A binder for this site on chorismate mutase from an Elusimicrobiota bacterium had to cover nonpolar helical surface while accommodating the acidic and basic side chains around it and an adjoining loop. All structures and effects described here were computed, not measured, and real binding may differ.

Target sequence: MTPAQAKADLKRIRKGIDGVDDGVVNLLGRRRALVLRLAKAKKVLKIPIHDRGRETLLVERVKRLGKAKRLNPEFVEVVFRLIVMNSKEVQYHEAQ

Starting minibinder, 88 residues: GAAEDAAALARIGESVEAVAGSGLSAAEKFSAGLRLILQLLDVYDRIVEEREELIRRQEQPSPEEQAAIDRNIATIKRLIAEVIKLWQ

This is the structural model for those sequences.
């Protein structure tokens, strides 16, 4: 690989990463919309927002999916536990 | 309760400062940071579990207790951001 080829690859790869990042943000937005609908249903059904058992299963599932993608499972866990923390805050705010 | 959670957060904050001032490699700081964030999230989950228990008992924290809870959640978020800064 020549320096010129490496430089061209770098530019193309960075554009690809930007596209992936845009996709990640879009998916987080879709997830938030589902969380808001979930919060309304939980209010009607008088179901608690915090569900330790379901959250444990979610974390276990995403860690398995992450391992299949050769991702660090601790990193995947942190990412999803932050997403869930934010989702619970959104749900508590909506439950007013 | 909120006083115990605040004490736990103070200890985690000291650990964040220790990692920041350490001679640890970038890889070691990343791993240590992940573990610190998991500890912060454990405190957050404990706060939420206590809130759900009060709701189940049809109880409410006092305004002073709620303010302490809100400060603890804000501290958790601030410390998560500080850990992330260690990786830059």

The binder met the target mainly through its second helix, where every replacement lay, with some support from the third. Each design was compared with the parent, meaning the best design up to that point.

## Design 1: V48N

The V48N mutant looked like an improvement in the prediction and became the parent. Like valine, asparagine lay against target H50 and Y92, and its small amide may better suit these partly polar rings. Elsewhere, binder R51 gained a salt bridge to target E89, and the backbone of binder L41 gained a hydrogen bond to target R81.

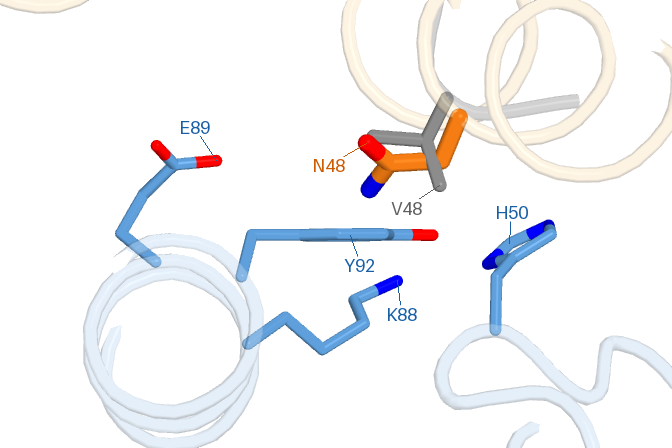
V48N is shown with the old side chain in gray, the new one in orange, and target H50, K88, E89 and Y92 in blue. Here and below, any dashes link polar atoms that lie close in one sampled model; the text follows the consensus of the predictions, so the two can differ.

## Design 2: I37V

With I37V, engagement of the target was predicted to be about the same, and the parent was kept. Both side chains rested on target V78, suggesting that the extra carbon of isoleucine added little.

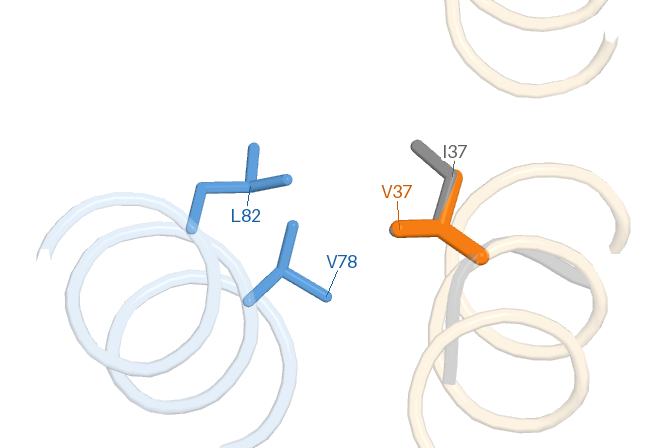
I37V is shown beside target V78 and L82.

## Design 3: Y44L

The binder bearing Y44L was predicted to hold the target far less well than the parent. Tyrosine had lain against target M85 and E89, hydrogen bonding to E89 and to the M85 backbone. Leucine kept only the nonpolar contact with M85, and binder R51 lost its bridge to target E89. Hydrophobic contact alone appeared insufficient here.

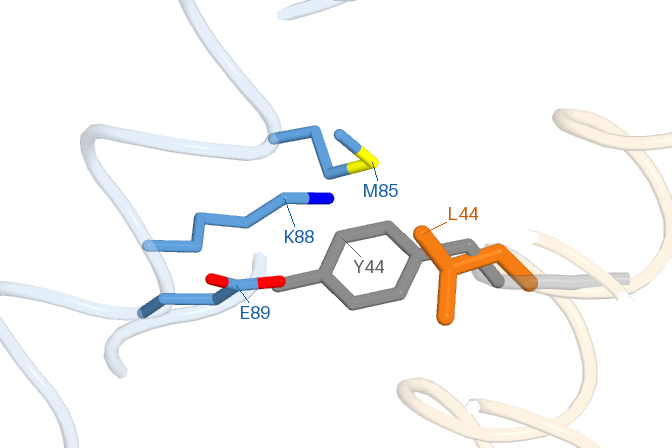
Y44L is shown with target M85, K88 and E89.

## Design 4: L34S

Modelled binding after L34S fell below that of the parent. Leucine had covered target E74, F75 and V78, whereas the small, polar serine reached only E74. Binder F30 picked up contact with target F75, but this apparently did not make up for the lost nonpolar cover and several lost contacts with target R81.

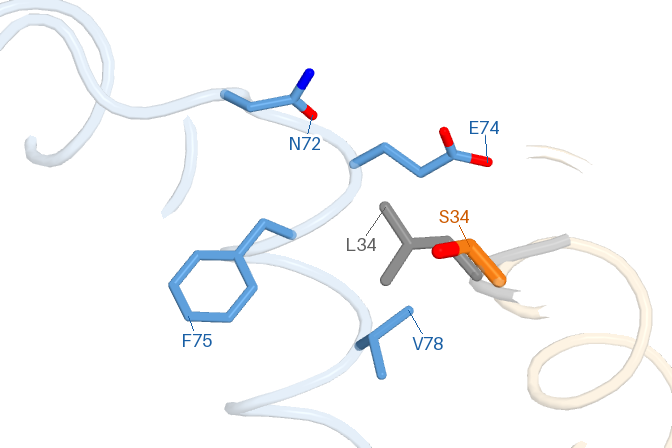
L34S is shown near target N72, E74, F75 and V78.

## Design 5: N48E

The N48E mutant looked like a large step backward in the prediction. Glutamate stayed against target H50 and Y92 and even added a salt bridge to target K88 and a hydrogen bond to Y92. However, binder D45 lost contact with target H50, and binder E52 lost contacts with target I49 and Y92. Another negative charge between these acidic neighbors may have unsettled them.

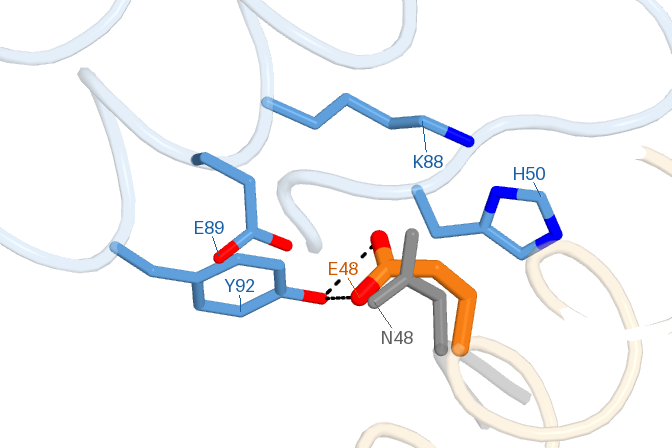
N48E is shown among target H50, K88, E89 and Y92.

## Design 6: R35E

When the binder took on R35E, its expected engagement was preserved, and the parent stayed unchanged. Both residues only grazed target E74, which probably explains why reversing the charge mattered so little.

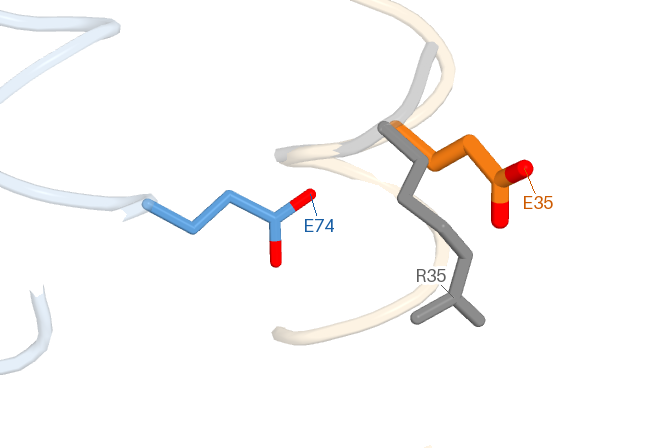
R35E is shown beside target E74.

## Design 7: R51V

The binder carrying R51V was computed to bind far worse than the parent. Arginine had paired with target E89 and leaned on target Y92, while the short valine made no lasting contact. Binder Y44 and N48 also lost packing against target E89 and Y92, respectively, suggesting that arginine helped organize its neighbors.

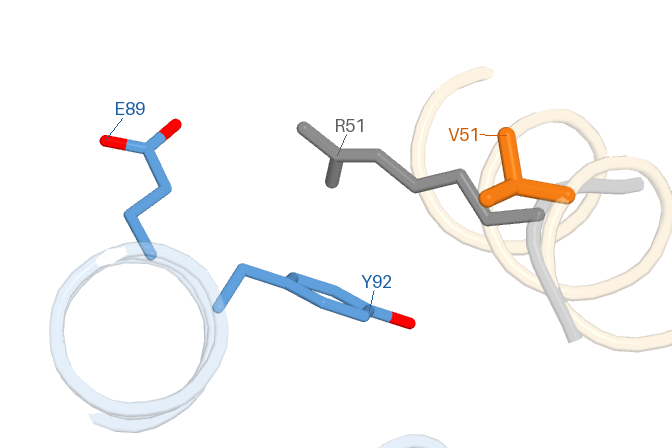
R51V is shown with target E89 and Y92.

## Design 8: E49D

Per the model, binding moved upward after E49D, and this design became the parent, with V48N retained. Aspartate kept the salt bridge to target R52 and added a hydrogen bond to target H50, as did the backbone of binder D45. The shorter acid may have fitted more closely against the target loop while supplying the same charge.

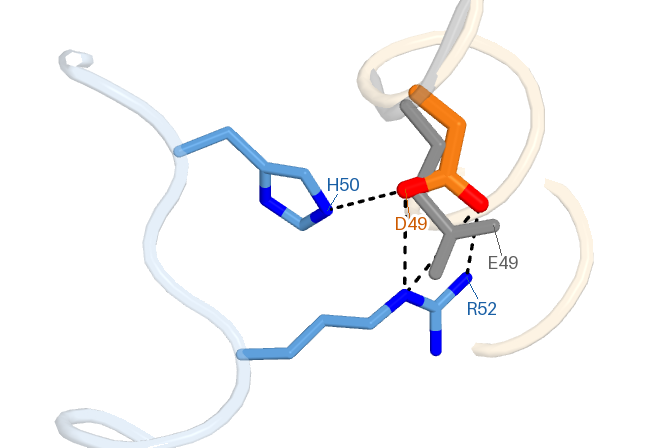
E49D is shown next to target H50 and R52.

## Design 9: R51W

The R51W mutant emerged as a large predicted setback. Tryptophan still touched target Y92 but could not replace the salt bridge to target E89, and binder Y44 lost its hold on E89 as well. A new bridge from binder K77 to that glutamate evidently did not compensate.

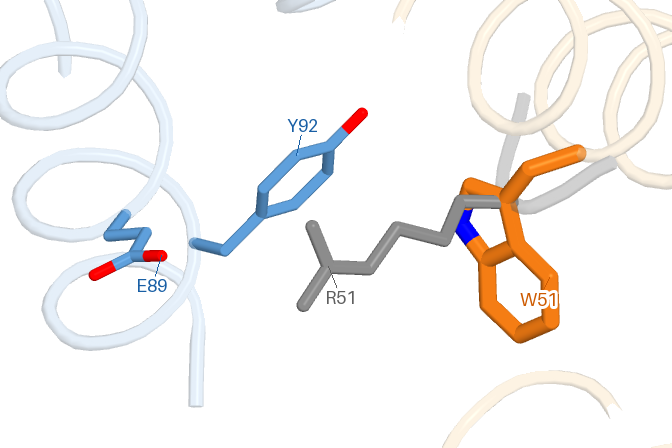
R51W is shown beside target E89 and Y92.

## Design 10: Y44W

With Y44W, engagement was expected to be severely impaired. Tryptophan still covered target M85 and E89 but made neither of tyrosine's hydrogen bonds, and binder R51 again lost its bridge to target E89. Together with Y44L, this pointed to the tyrosine hydroxyl as something that bulk could not replace.

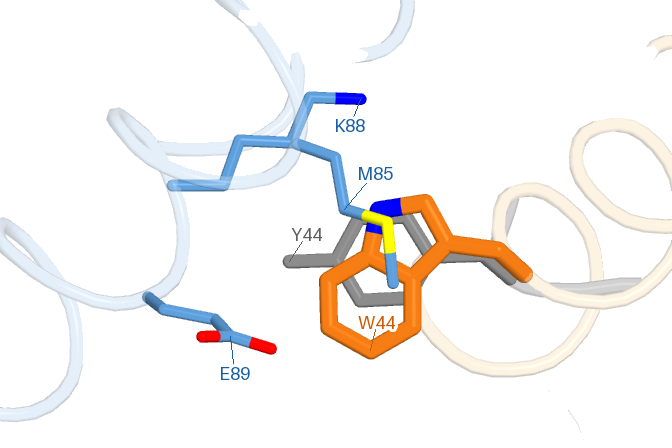
Y44W is shown near target M85, K88 and E89.

## Design 11: L34P

The binder bearing L34P was predicted to attach less well than the parent. Like serine, proline touched target E74 but not F75 or V78. The loss of nonpolar cover was the likely cause, although proline can also strain a helix.

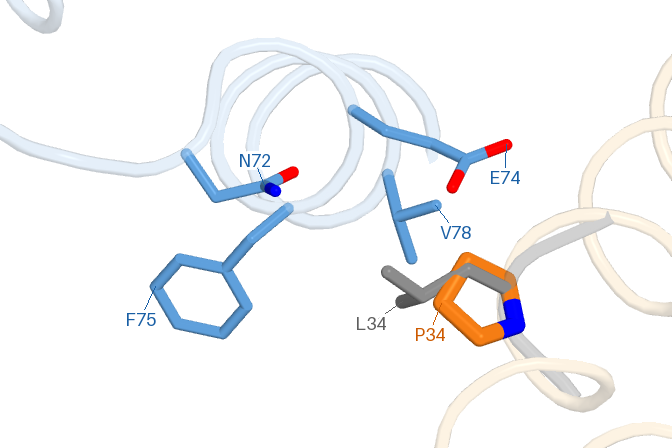
L34P is shown with target N72, E74, F75 and V78.

## Design 12: R46E

Computed binding rose after R46E, which joined V48N and E49D in the new parent. Arginine had scarcely reached target R52, whereas glutamate formed a salt bridge with it, plausibly turning an unfavorable pairing of charges into an attraction. Farther along the helix, binder I55 came into contact with target Y92.

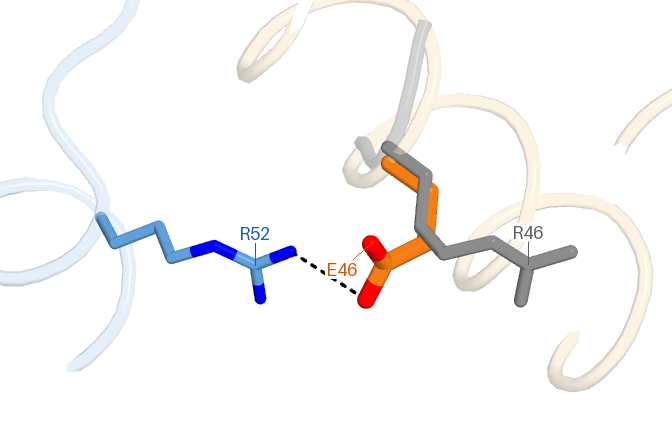
R46E is shown next to target R52.

## Design 13: L34N

In the prediction, the L34N mutant looked much worse than the parent. Asparagine remained against target E74 and V78 but lost F75. Although close to leucine in size, it set a polar amide against nonpolar surface, where shedding water was probably costly. New contacts from binder I73 and I80 did not offset the loss.

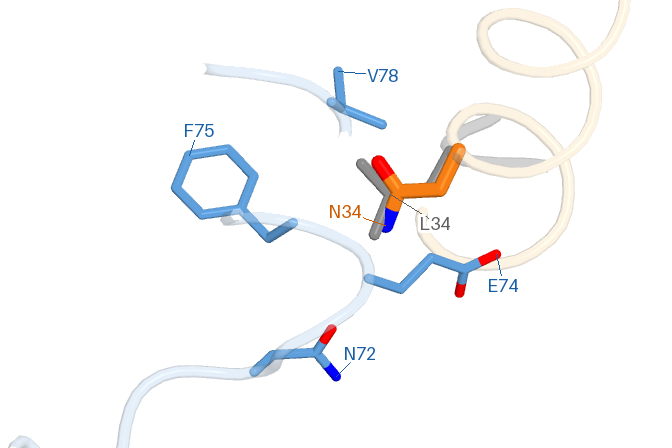
L34N is shown among target N72, E74, F75 and V78.

## Design 14: L34R

When the binder took on L34R, its predicted engagement was greatly weakened. Arginine kept all of leucine's partners and added a hydrogen bond to target N72 and a salt bridge to target E74, so the local contacts did not explain the result. Placing a charge against target F75 and V78 may have cost more than these bonds returned.

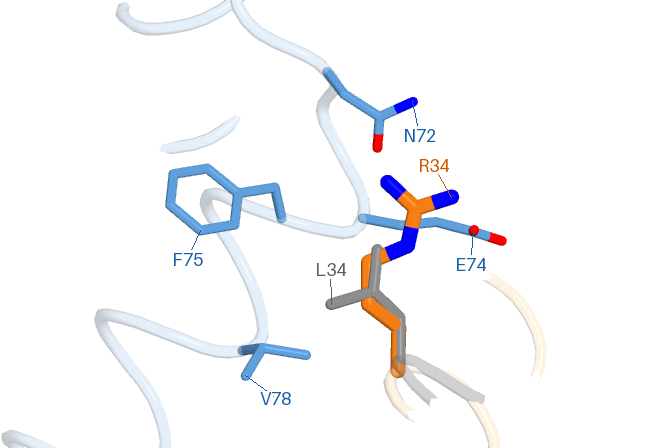
L34R is shown beside target N72, E74, F75 and V78.

## Design 15: R51W

The binder bearing R51W, now on the parent containing R46E, was again predicted to bind far worse. As before, tryptophan kept contact with target Y92 and gave up the bridge to target E89. The same outcome on both parents supported a need for that charge pair.

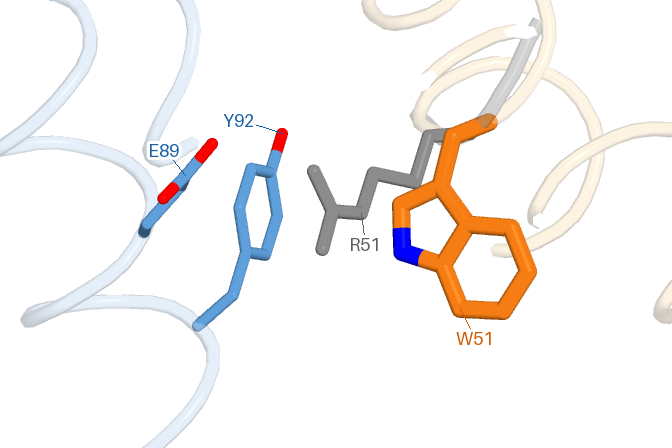
R51W is shown with target E89 and Y92.

## Design 16: N48P

Modelled binding dropped sharply after N48P. The new proline still lay against target H50 and Y92, but binder D45 and D49 lost their hydrogen bonds to H50. Proline lacks the backbone NH that a helix uses for hydrogen bonding, and it may have distorted the turn carrying these neighbors.

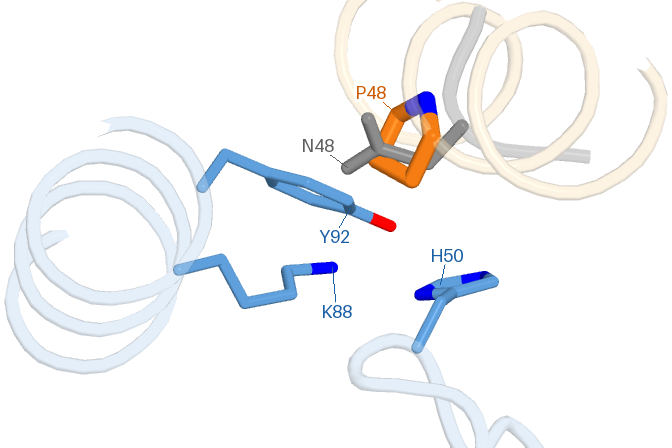
N48P is shown near target H50, K88 and Y92.

## Design 17: D45K

The D45K mutant appeared to be a large step backward in computed binding. Aspartate had bridged target R81 and K88, despite lying near the acidic target E55. Lysine kept the contacts with target H50 and R52 but lost both bridges and brought positive charge close to target R52 and R81. The basic residues therefore seemed to set the charge preference here.

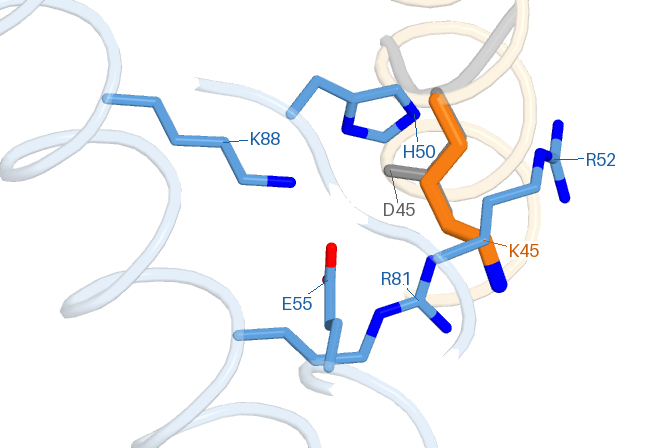
D45K is shown among target H50, R52, E55, R81 and K88.

## Design 18: L34G

With L34G, engagement was predicted to be impaired. Glycine gave up leucine's contacts and only brushed target V78, which binder I37 also ceased to cover. As with serine and proline, the penalty was milder than with asparagine or arginine, suggesting that vacating this patch cost less than pressing a polar group onto it.

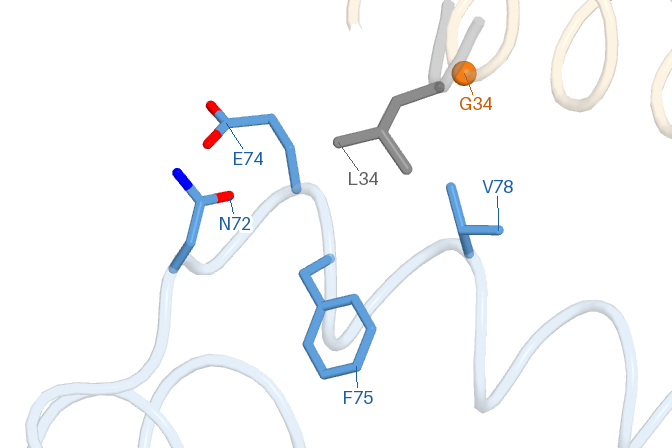
L34G is shown with target N72, E74, F75 and V78.

## Design 19: E52Q

The binder carrying E52Q was expected to hold the target much less well than the parent. Glutamate had nestled against target P48, H50 and Y92, hydrogen bonding to Y92 and to the backbone of target I49 and H50. Glutamine retained only the contact with target P48. Since the two side chains are nearly the same size, the network probably depended on the charged carboxylate, in which both oxygens accept hydrogen bonds.

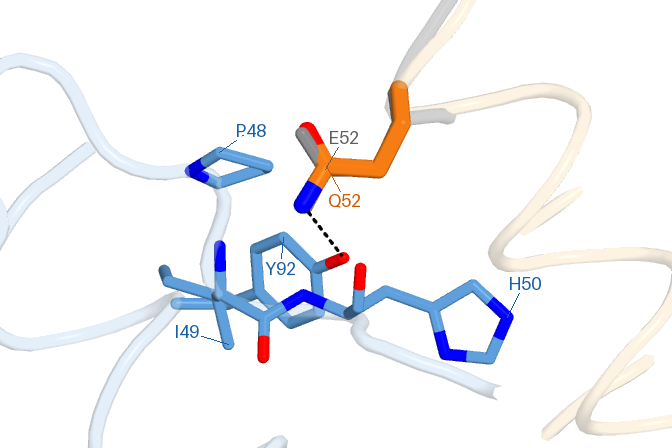
E52Q is shown beside target P48, I49, H50 and Y92.

## The best design and the target's preferences

Design 12, carrying V48N/E49D/R46E, was the best overall. It was predicted to bind far better than the starting sequence, and its interface was modelled with confidence.

Final sequence: GAAEDAAALARIGESVEAVAGSGLSAAEKFSAGLRLILQLLDVYDEINDEREELIRRQEQPSPEEQAAIDRNIATIKRLIAEVIKLWQ

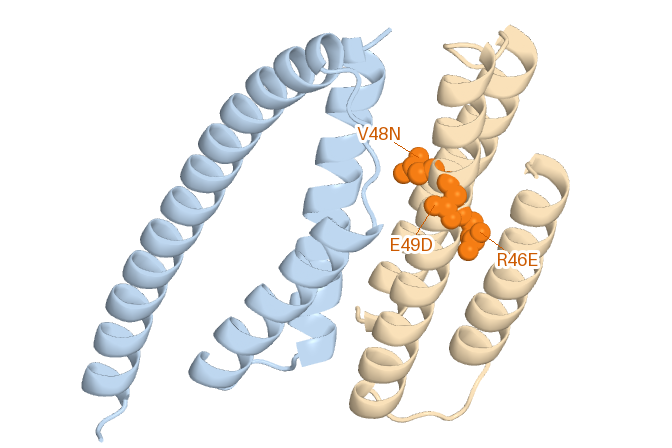
The final complex is shown with the target in pale blue, the binder in pale orange, and the side chains that differ from the start as orange spheres.

The predictions favored a helix that was nonpolar along one stretch and precisely polar along the next. Binder L34, I37, L38 and L41 covered the strip formed by target F75, V78, L82 and M85. Leucine was preferred to every alternative tried at binder position 34, whereas position 37 tolerated valine and the peripheral position 35 accepted either charge.

Facing target R52, R81 and K88, the favored binder was acidic, with D45, E46 and D49 forming salt bridges alongside the untested D42. It also had a small neutral amide at position 48, a tyrosine at 44 to hydrogen bond with target M85 and E89, an arginine at 51 to pair with target E89, and a glutamate at 52 to grip the target's loop backbone.

The predictions argued against small or polar residues at binder position 34, proline at 34 or 48, positive charge at 45 and negative charge at 48. They also disfavored replacements at 44, 51 and 52 that sacrificed hydrogen bonds or charge pairing, even when the new side chain still touched the target.